Scientist: The target is a DUF6559 family protein from uncultured Psychrobacter sp.: MKLFASYANFKKDCAIHAYMVRLPTMLSANYDRSERYTPEQVIKSIEISTLPQDYKSYAVAMFCDRDAFERYYQTADAPWVYDEIRAKIARLHFRGYISFSVADVYSVSDACNSSSSSGCSSDSGSSDGGGGD

The starting antibody Fv, numbered sequentially along its heavy (H:) and light (L:) chains, is: VH: EVQLQESGPSLVKPSQTLSLTCSVTGDSIRYDWWSWIRKFPGNKLEYMGYIDYSGSTYYHPSLKSRISITRDTSKNQYYLQLNSVTTEDTATYYCARLELDYWGQGTSVTVSS VL: DIVLTQSPATLSVTPGDSVSLSCRASQSISYALHWYQQKSHESPRLLIKYVSYSVSGIPSRFSGSGSGTDFTLSINSVETEDFGMYFCQQNLGLNWTFGGGTKLEIK

Colleague: All structures and binding effects here are computed predictions, not measurements.

Scientist: Do L:Y50W and L:Y53W together reduce binding?

Colleague: No, predicted binding holds. Both tyrosines already lie against target Trp80. The larger rings add contacts, L:Trp50 with target Ala87 and L:Trp53 with Glu84, but L:Lys49 loses its salt bridge to Glu84, perhaps cancelling the benefit. Only predicted improvements are carried forward, so the start stands.

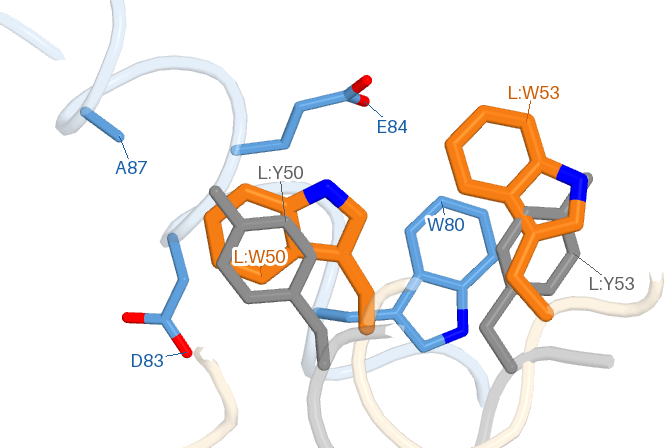
L:Y50W and L:Y53W by Trp80, Asp83, Glu84 and Ala87, with old side chains gray, new ones orange and target residues blue. These views use one predicted model apiece and draw its polar contacts as dashes; the text counts only contacts that most of the models share.

Scientist: How do you rate H:S28G with L:L92I: better, worse or equivalent?

Colleague: Equivalent, by prediction. Glycine gives up serine's packing on target Phe4 but keeps the backbone hydrogen bond to Ser6, which needs no side chain. Isoleucine meets target Ile98 as leucine does, though the pose shifts.

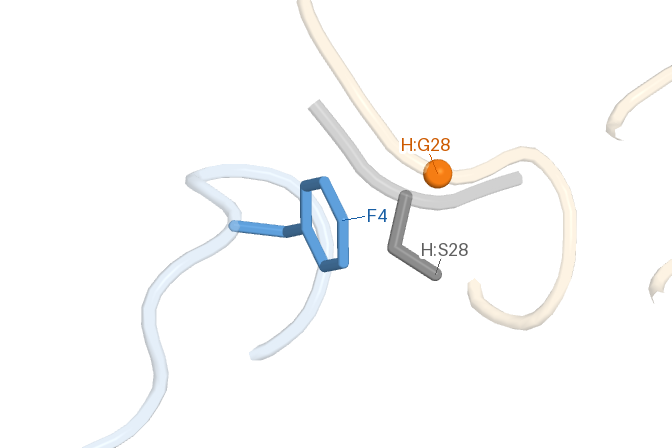
H:S28G beside target Phe4.

Scientist: How does L:Y31K with L:G93D fare against the best design so far?

Colleague: It fares far worse, with no reliable binding pose predicted. The swaps remove a ring resting on target Pro79 and put a charge where glycine grazes target Gly96. Either could be responsible.

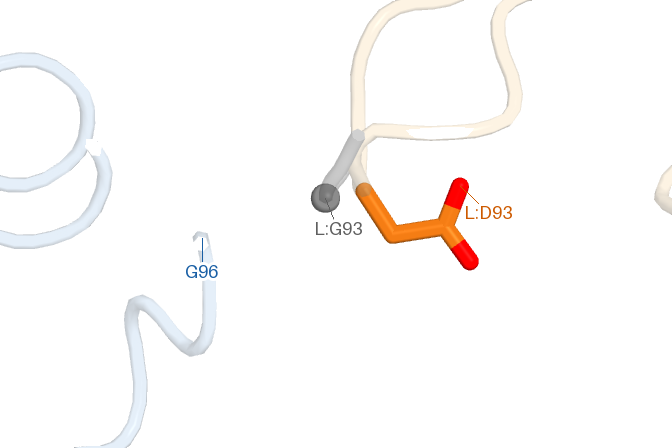
L:G93D near target Gly96, laid onto the earlier design's pose.

Scientist: Should I prioritize H:D27M with L:G93Y?

Colleague: No, predicted binding falls steeply, and the placement becomes uncertain. H:Asp27 packs against target Phe4 and Ser6 and hydrogen-bonds to Ser6's side chain and backbone, a role methionine is poorly suited to. Tyrosine may also crowd target Gly96.

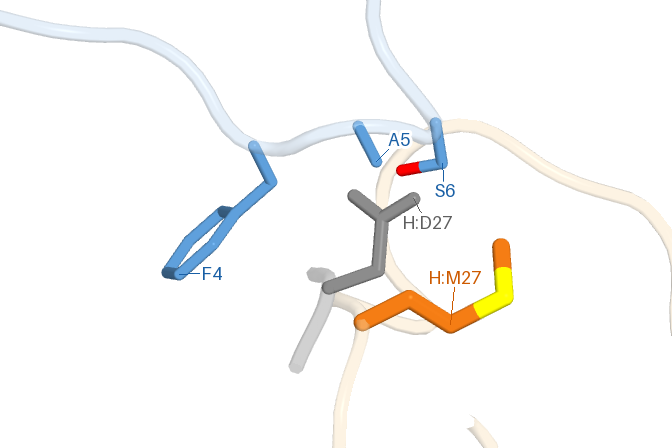
H:D27M by target Phe4, Ala5 and Ser6.

Scientist: Is H:E99D with L:L94V favourable or unfavourable?

Colleague: Unfavourable in the prediction. The shorter acid escapes a like-charge approach to target Glu84 and just brushes Arg91. Valine keeps leucine's contact with target Arg95 but loses Gly96, which may outweigh any electrostatic relief.

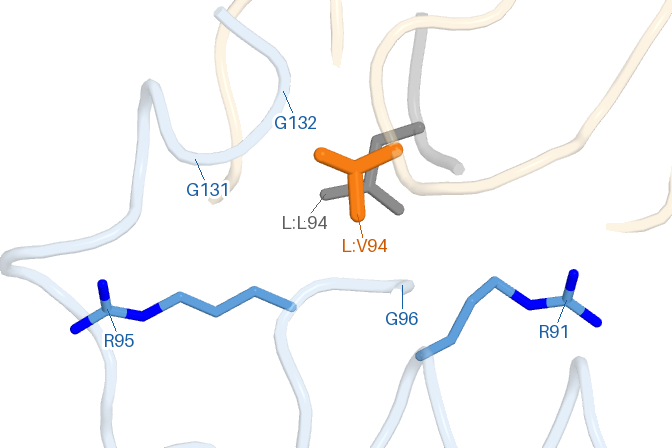
L:L94V near target Arg91, Arg95 and Gly96.

Scientist: Do L:Y31G and L:L92P weaken binding?

Colleague: Yes, sharply, and no dependable pose is predicted. Glycine has no ring to offer target Pro79, while proline replaces the leucine against target Ile98 and could distort CDR-L3.

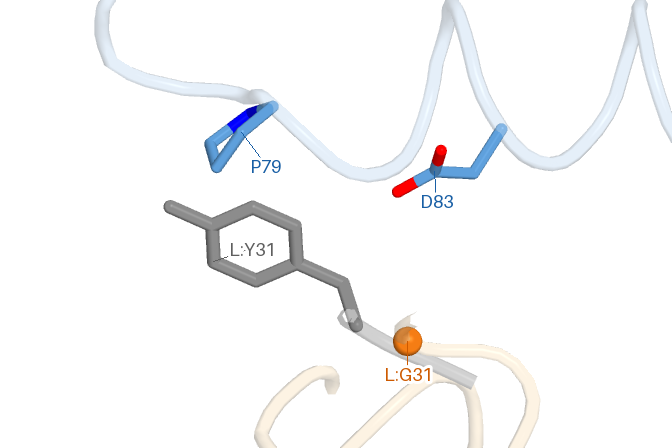
L:Y31G beside target Pro79 and Asp83.

Scientist: Is H:L98K with L:L94I better, worse or equivalent?

Colleague: A much worse binder, as modelled, without a convincing pose. H:Leu98 lies against target Arg91, so lysine would plausibly be repelled there. Isoleucine also changes the shape facing target Arg95 and Gly96, so the blame cannot be assigned.

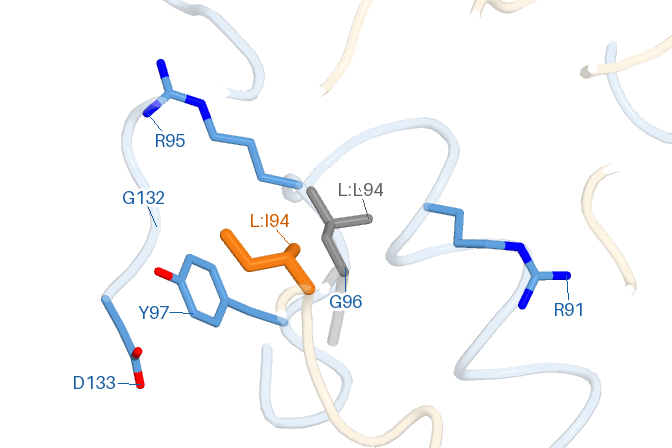
L:L94I near target Arg91, Arg95, Gly96 and Tyr97.

Scientist: Briefly, how does H:S54R fare?

Colleague: It is predicted to fare better, and becomes the best design so far. Serine in CDR-H2 has no steady partner, whereas arginine reaches Asp123 in the target's acidic, serine- and glycine-rich tail. H:Trp33 also gains a hydrogen bond to target Asp13. Opposite charges may help, though such a tail is probably mobile.

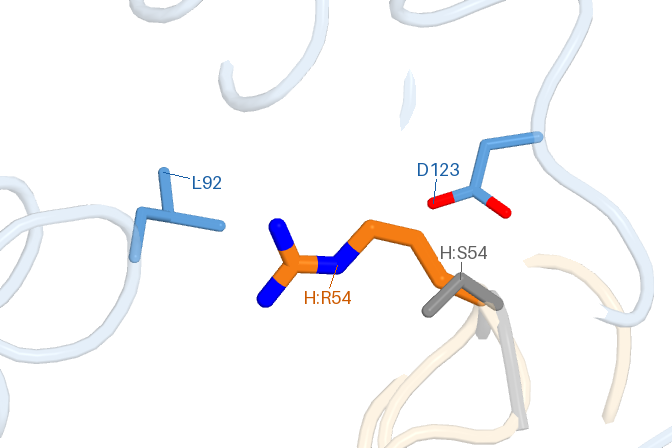
H:S54R with target Leu92 and Asp123, the old binder laid onto the new pose.

Scientist: Is L:L92S with L:W96K worth prioritizing?

Colleague: No, expected binding falls. Serine only skims target Gly96, Tyr97 and Ile98, where leucine packs on Ile98. Lysine loses tryptophan's faint touch on target Arg91, and the pose moves. Losing hydrophobic bulk is a plausible cause.

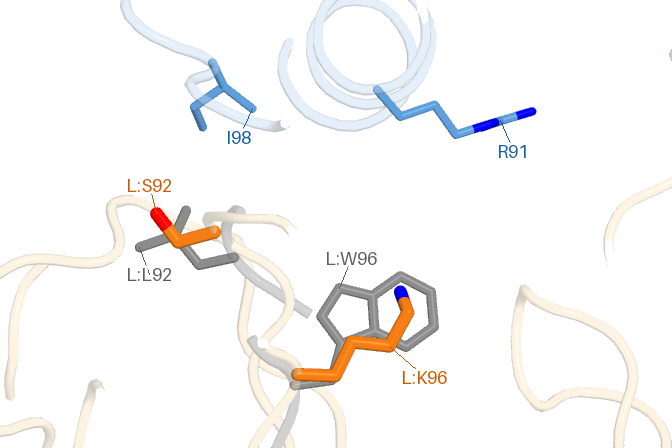
L:L92S and L:W96K by target Arg91 and Ile98.

Scientist: Is L:Y31R alone favourable or unfavourable?

Colleague: Unfavourable, the prediction says. Arginine keeps tyrosine's contact with target Pro79 and adds a salt bridge to Asp83, but it also approaches the positive Arg66, and the pose shifts. In this setting the bridge apparently doesn't cover those costs.

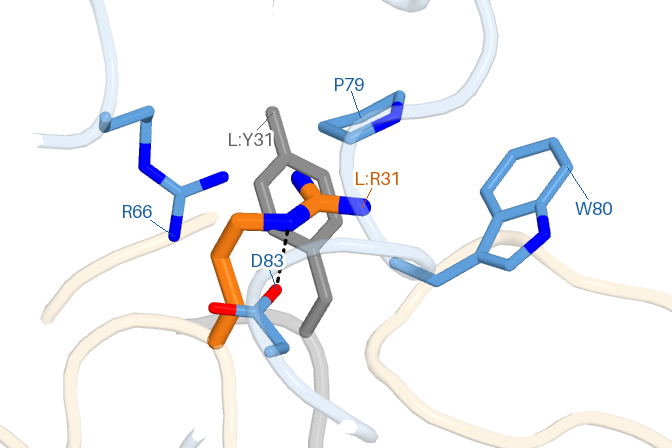
L:Y31R among target Arg66, Pro79, Trp80 and Asp83.

Scientist: Do H:L98E and L:A32L reduce binding?

Colleague: No, they increase predicted binding, and both join H:Arg54 in the best design so far. Glutamate keeps leucine's packing on target Arg91 and adds a salt bridge. L:Leu32 reaches target Asp83 and Ile98, where alanine has no steady contact.

As the pose adjusts, L:Tyr31 gains a backbone hydrogen bond to Asp83, L:Leu92 moves from Ile98 to target Tyr97, and L:Leu94 leaves target Gly96. Charge pairing and better filling could both contribute.

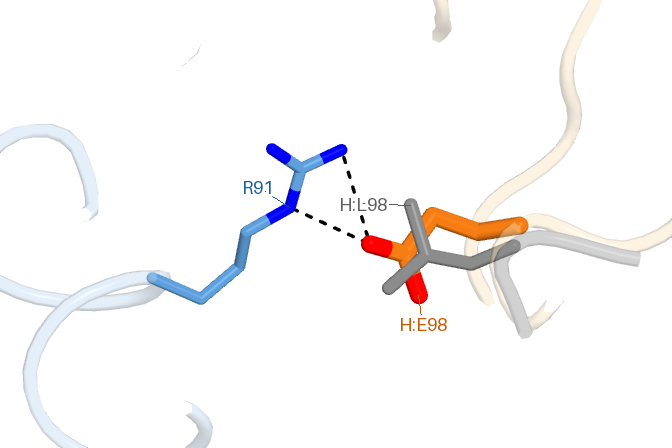
H:L98E beside target Arg91.

Scientist: How do you rate H:D32L with L:Y53W?

Colleague: A far worse binder, by prediction. Leucine still touches target Ser6 but cannot keep aspartate's hydrogen bond to Asn9. Nearby, H:Asp27 loses target Phe4, H:Ser28 its bond to Ser6, and H:Tyr53 its packing on Asp13. L:Trp53 lies more fully on target Trp80 and Glu84, while H:Glu99 nears that same acid. Since L:Y53W appeared in a neutral pair earlier, I suspect the disturbed CDR-H1, without proof.

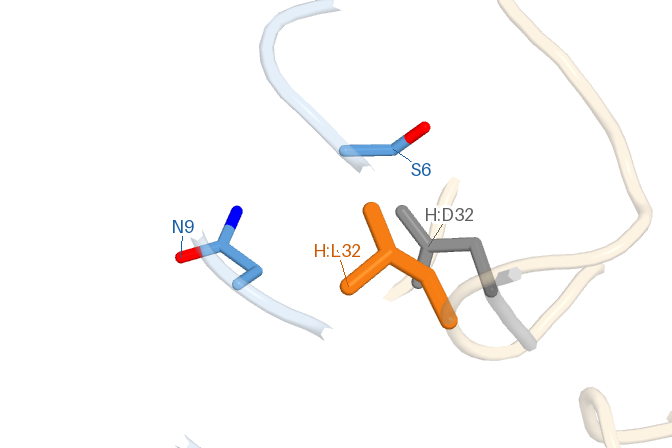
H:D32L by target Ser6 and Asn9.

Scientist: How does H:R54S with L:Y31R compare with the best design so far?

Colleague: It fares better in the prediction, so both swaps are kept. Restoring serine drops H:Arg54's backbone hydrogen bond, by now to target Gly132, and H:Arg71 loses its salt bridge to Asp133, loosening the hold on the tail. L:Arg31 gives up tyrosine's target Trp80 contact and backbone bond to Asp83, keeps Pro79, and again bridges to Asp83 near Arg66.

In the shifted pose, H:Tyr53 hydrogen-bonds to target Asp13 and L:Tyr50 packs on Asp83, though H:Asp32 loses its Asn9 bond. L:Y31R alone was a setback with similar contacts, so its value seems to depend on the surrounding residues.

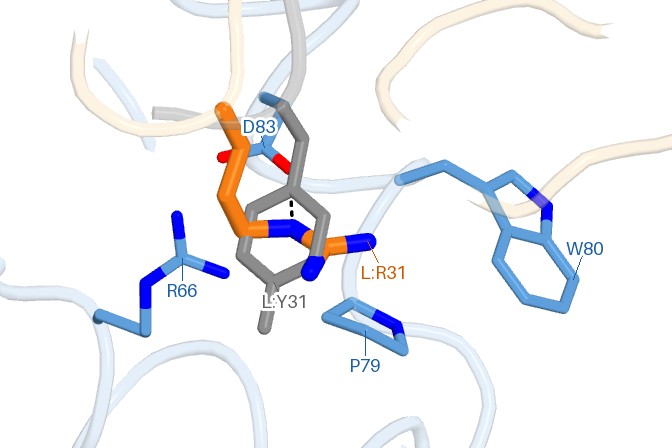
L:Y31R with target Arg66, Pro79, Trp80 and Asp83.

Scientist: Should I prioritize L:G93M?

Colleague: No, predicted binding drops heavily. L:Gly93 now makes a backbone-to-backbone hydrogen bond with target Gly96. Methionine loses it and leans on Tyr97 instead. The pose shifts, and new contacts from H:Tyr47 and L:Leu94 to target Arg91 don't compensate. Glycine probably allows a close approach that side chains prevent, consistent with the aspartate and tyrosine trials.

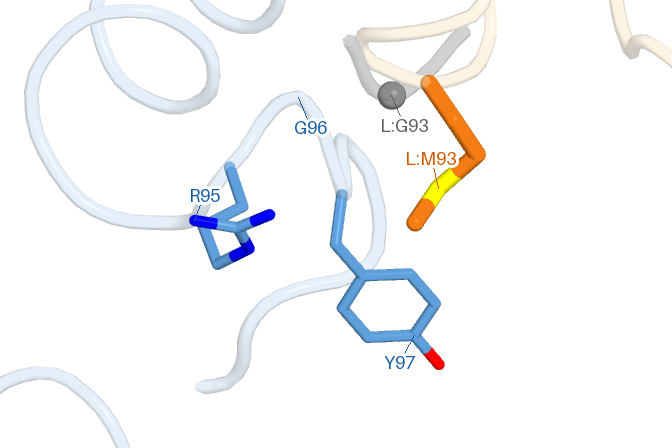
L:G93M by target Arg95, Gly96 and Tyr97.

Scientist: Is H:Y31H with L:Y50V favourable or unfavourable?

Colleague: Strongly unfavourable, with no trustworthy pose predicted. H:Tyr31 covers target Ser6, Tyr7 and Phe10, while L:Tyr50 spans Trp80, Asp83, Glu84 and Ala87. Smaller side chains probably leave these helical surfaces poorly covered, though the two effects can't be separated.

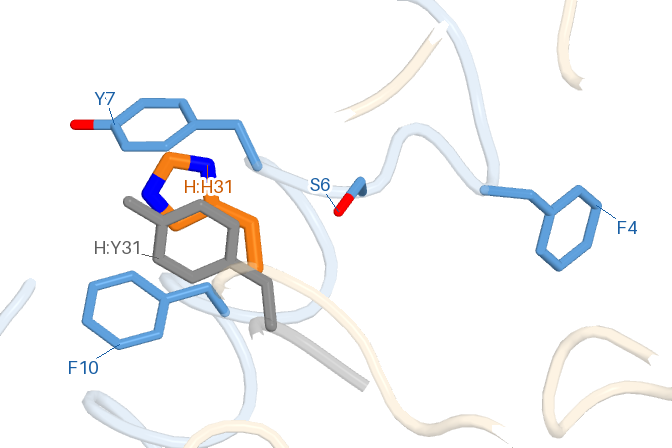
H:Y31H near target Phe4, Ser6, Tyr7 and Phe10.

Scientist: Do L:S30V and L:K49H reduce binding?

Colleague: Yes, predicted binding falls. Valine sits against target Ile98, which serine merely grazes, but histidine, shorter than lysine and mostly uncharged, loses the framework salt bridge to target Glu84. That loss likely outweighs the added packing.

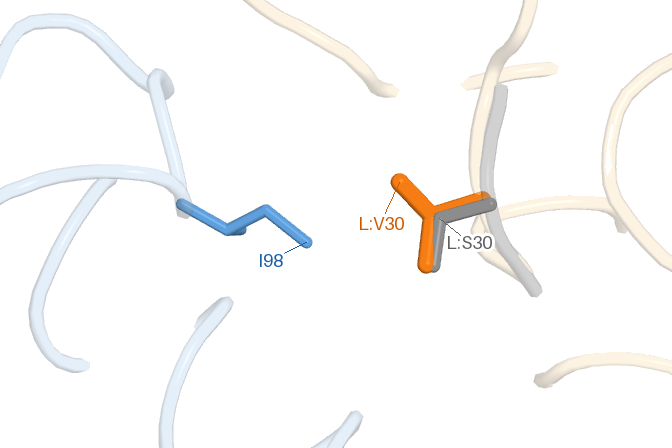
L:S30V beside target Ile98.

Scientist: Is H:D27S with L:N91W better, worse or equivalent?

Colleague: Far worse, as computed. Serine keeps a hydrogen bond to target Ser6 but loses aspartate's bond to its backbone and the packing on Phe4 and Ser6. Tryptophan reaches target Arg91, where asparagine only brushes Gly96, and the pose shifts. A weaker anchor or a crowded CDR-L3 could explain it.

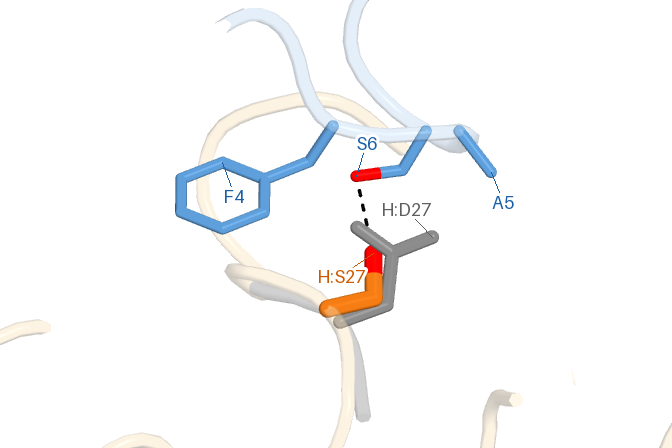
H:D27S by target Phe4, Ala5 and Ser6.

Scientist: Which design is best overall?

Colleague: The one carrying H:L98E, L:Y31R and L:A32L, with H:Ser54 restored. It has a confidently modelled interface and is predicted to bind far better than the start: VH: EVQLQESGPSLVKPSQTLSLTCSVTGDSIRYDWWSWIRKFPGNKLEYMGYIDYSGSTYYHPSLKSRISITRDTSKNQYYLQLNSVTTEDTATYYCAREELDYWGQGTSVTVSS VL: DIVLTQSPATLSVTPGDSVSLSCRASQSISRLLHWYQQKSHESPRLLIKYVSYSVSGIPSRFSGSGSGTDFTLSINSVETEDFGMYFCQQNLGLNWTFGGGTKLEIK

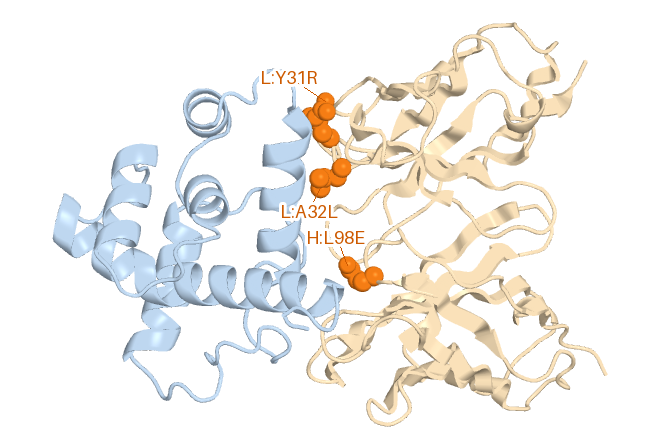
The final complex, target pale blue and binder pale orange, with side chains that differ from the start as orange spheres.

Scientist: What does this target want from a binder?

Colleague: The predictions favor matched charges: H:Glu98 against target Arg91, L:Lys49 against Glu84 and, in the final setting, L:Arg31 against Asp83. They favor aromatic cover, with H:Tyr31 and H:Tyr53 around target Phe10, H:Trp33 on Arg91 and Leu92, and L:Tyr50 and L:Tyr53 on Trp80. H:Asp27 supplies hydrogen bonds to target Ser6, while L:Leu32, L:Leu92 and L:Leu94 line the target loop from Arg95 to Ile98.

They argue against a side chain at L:Gly93 and, less firmly because those swaps came in pairs, against positive charge facing Arg91, smaller aromatics or leucines, and replacing H:Asp27 or H:Asp32. Gripping the target's tail appears dispensable.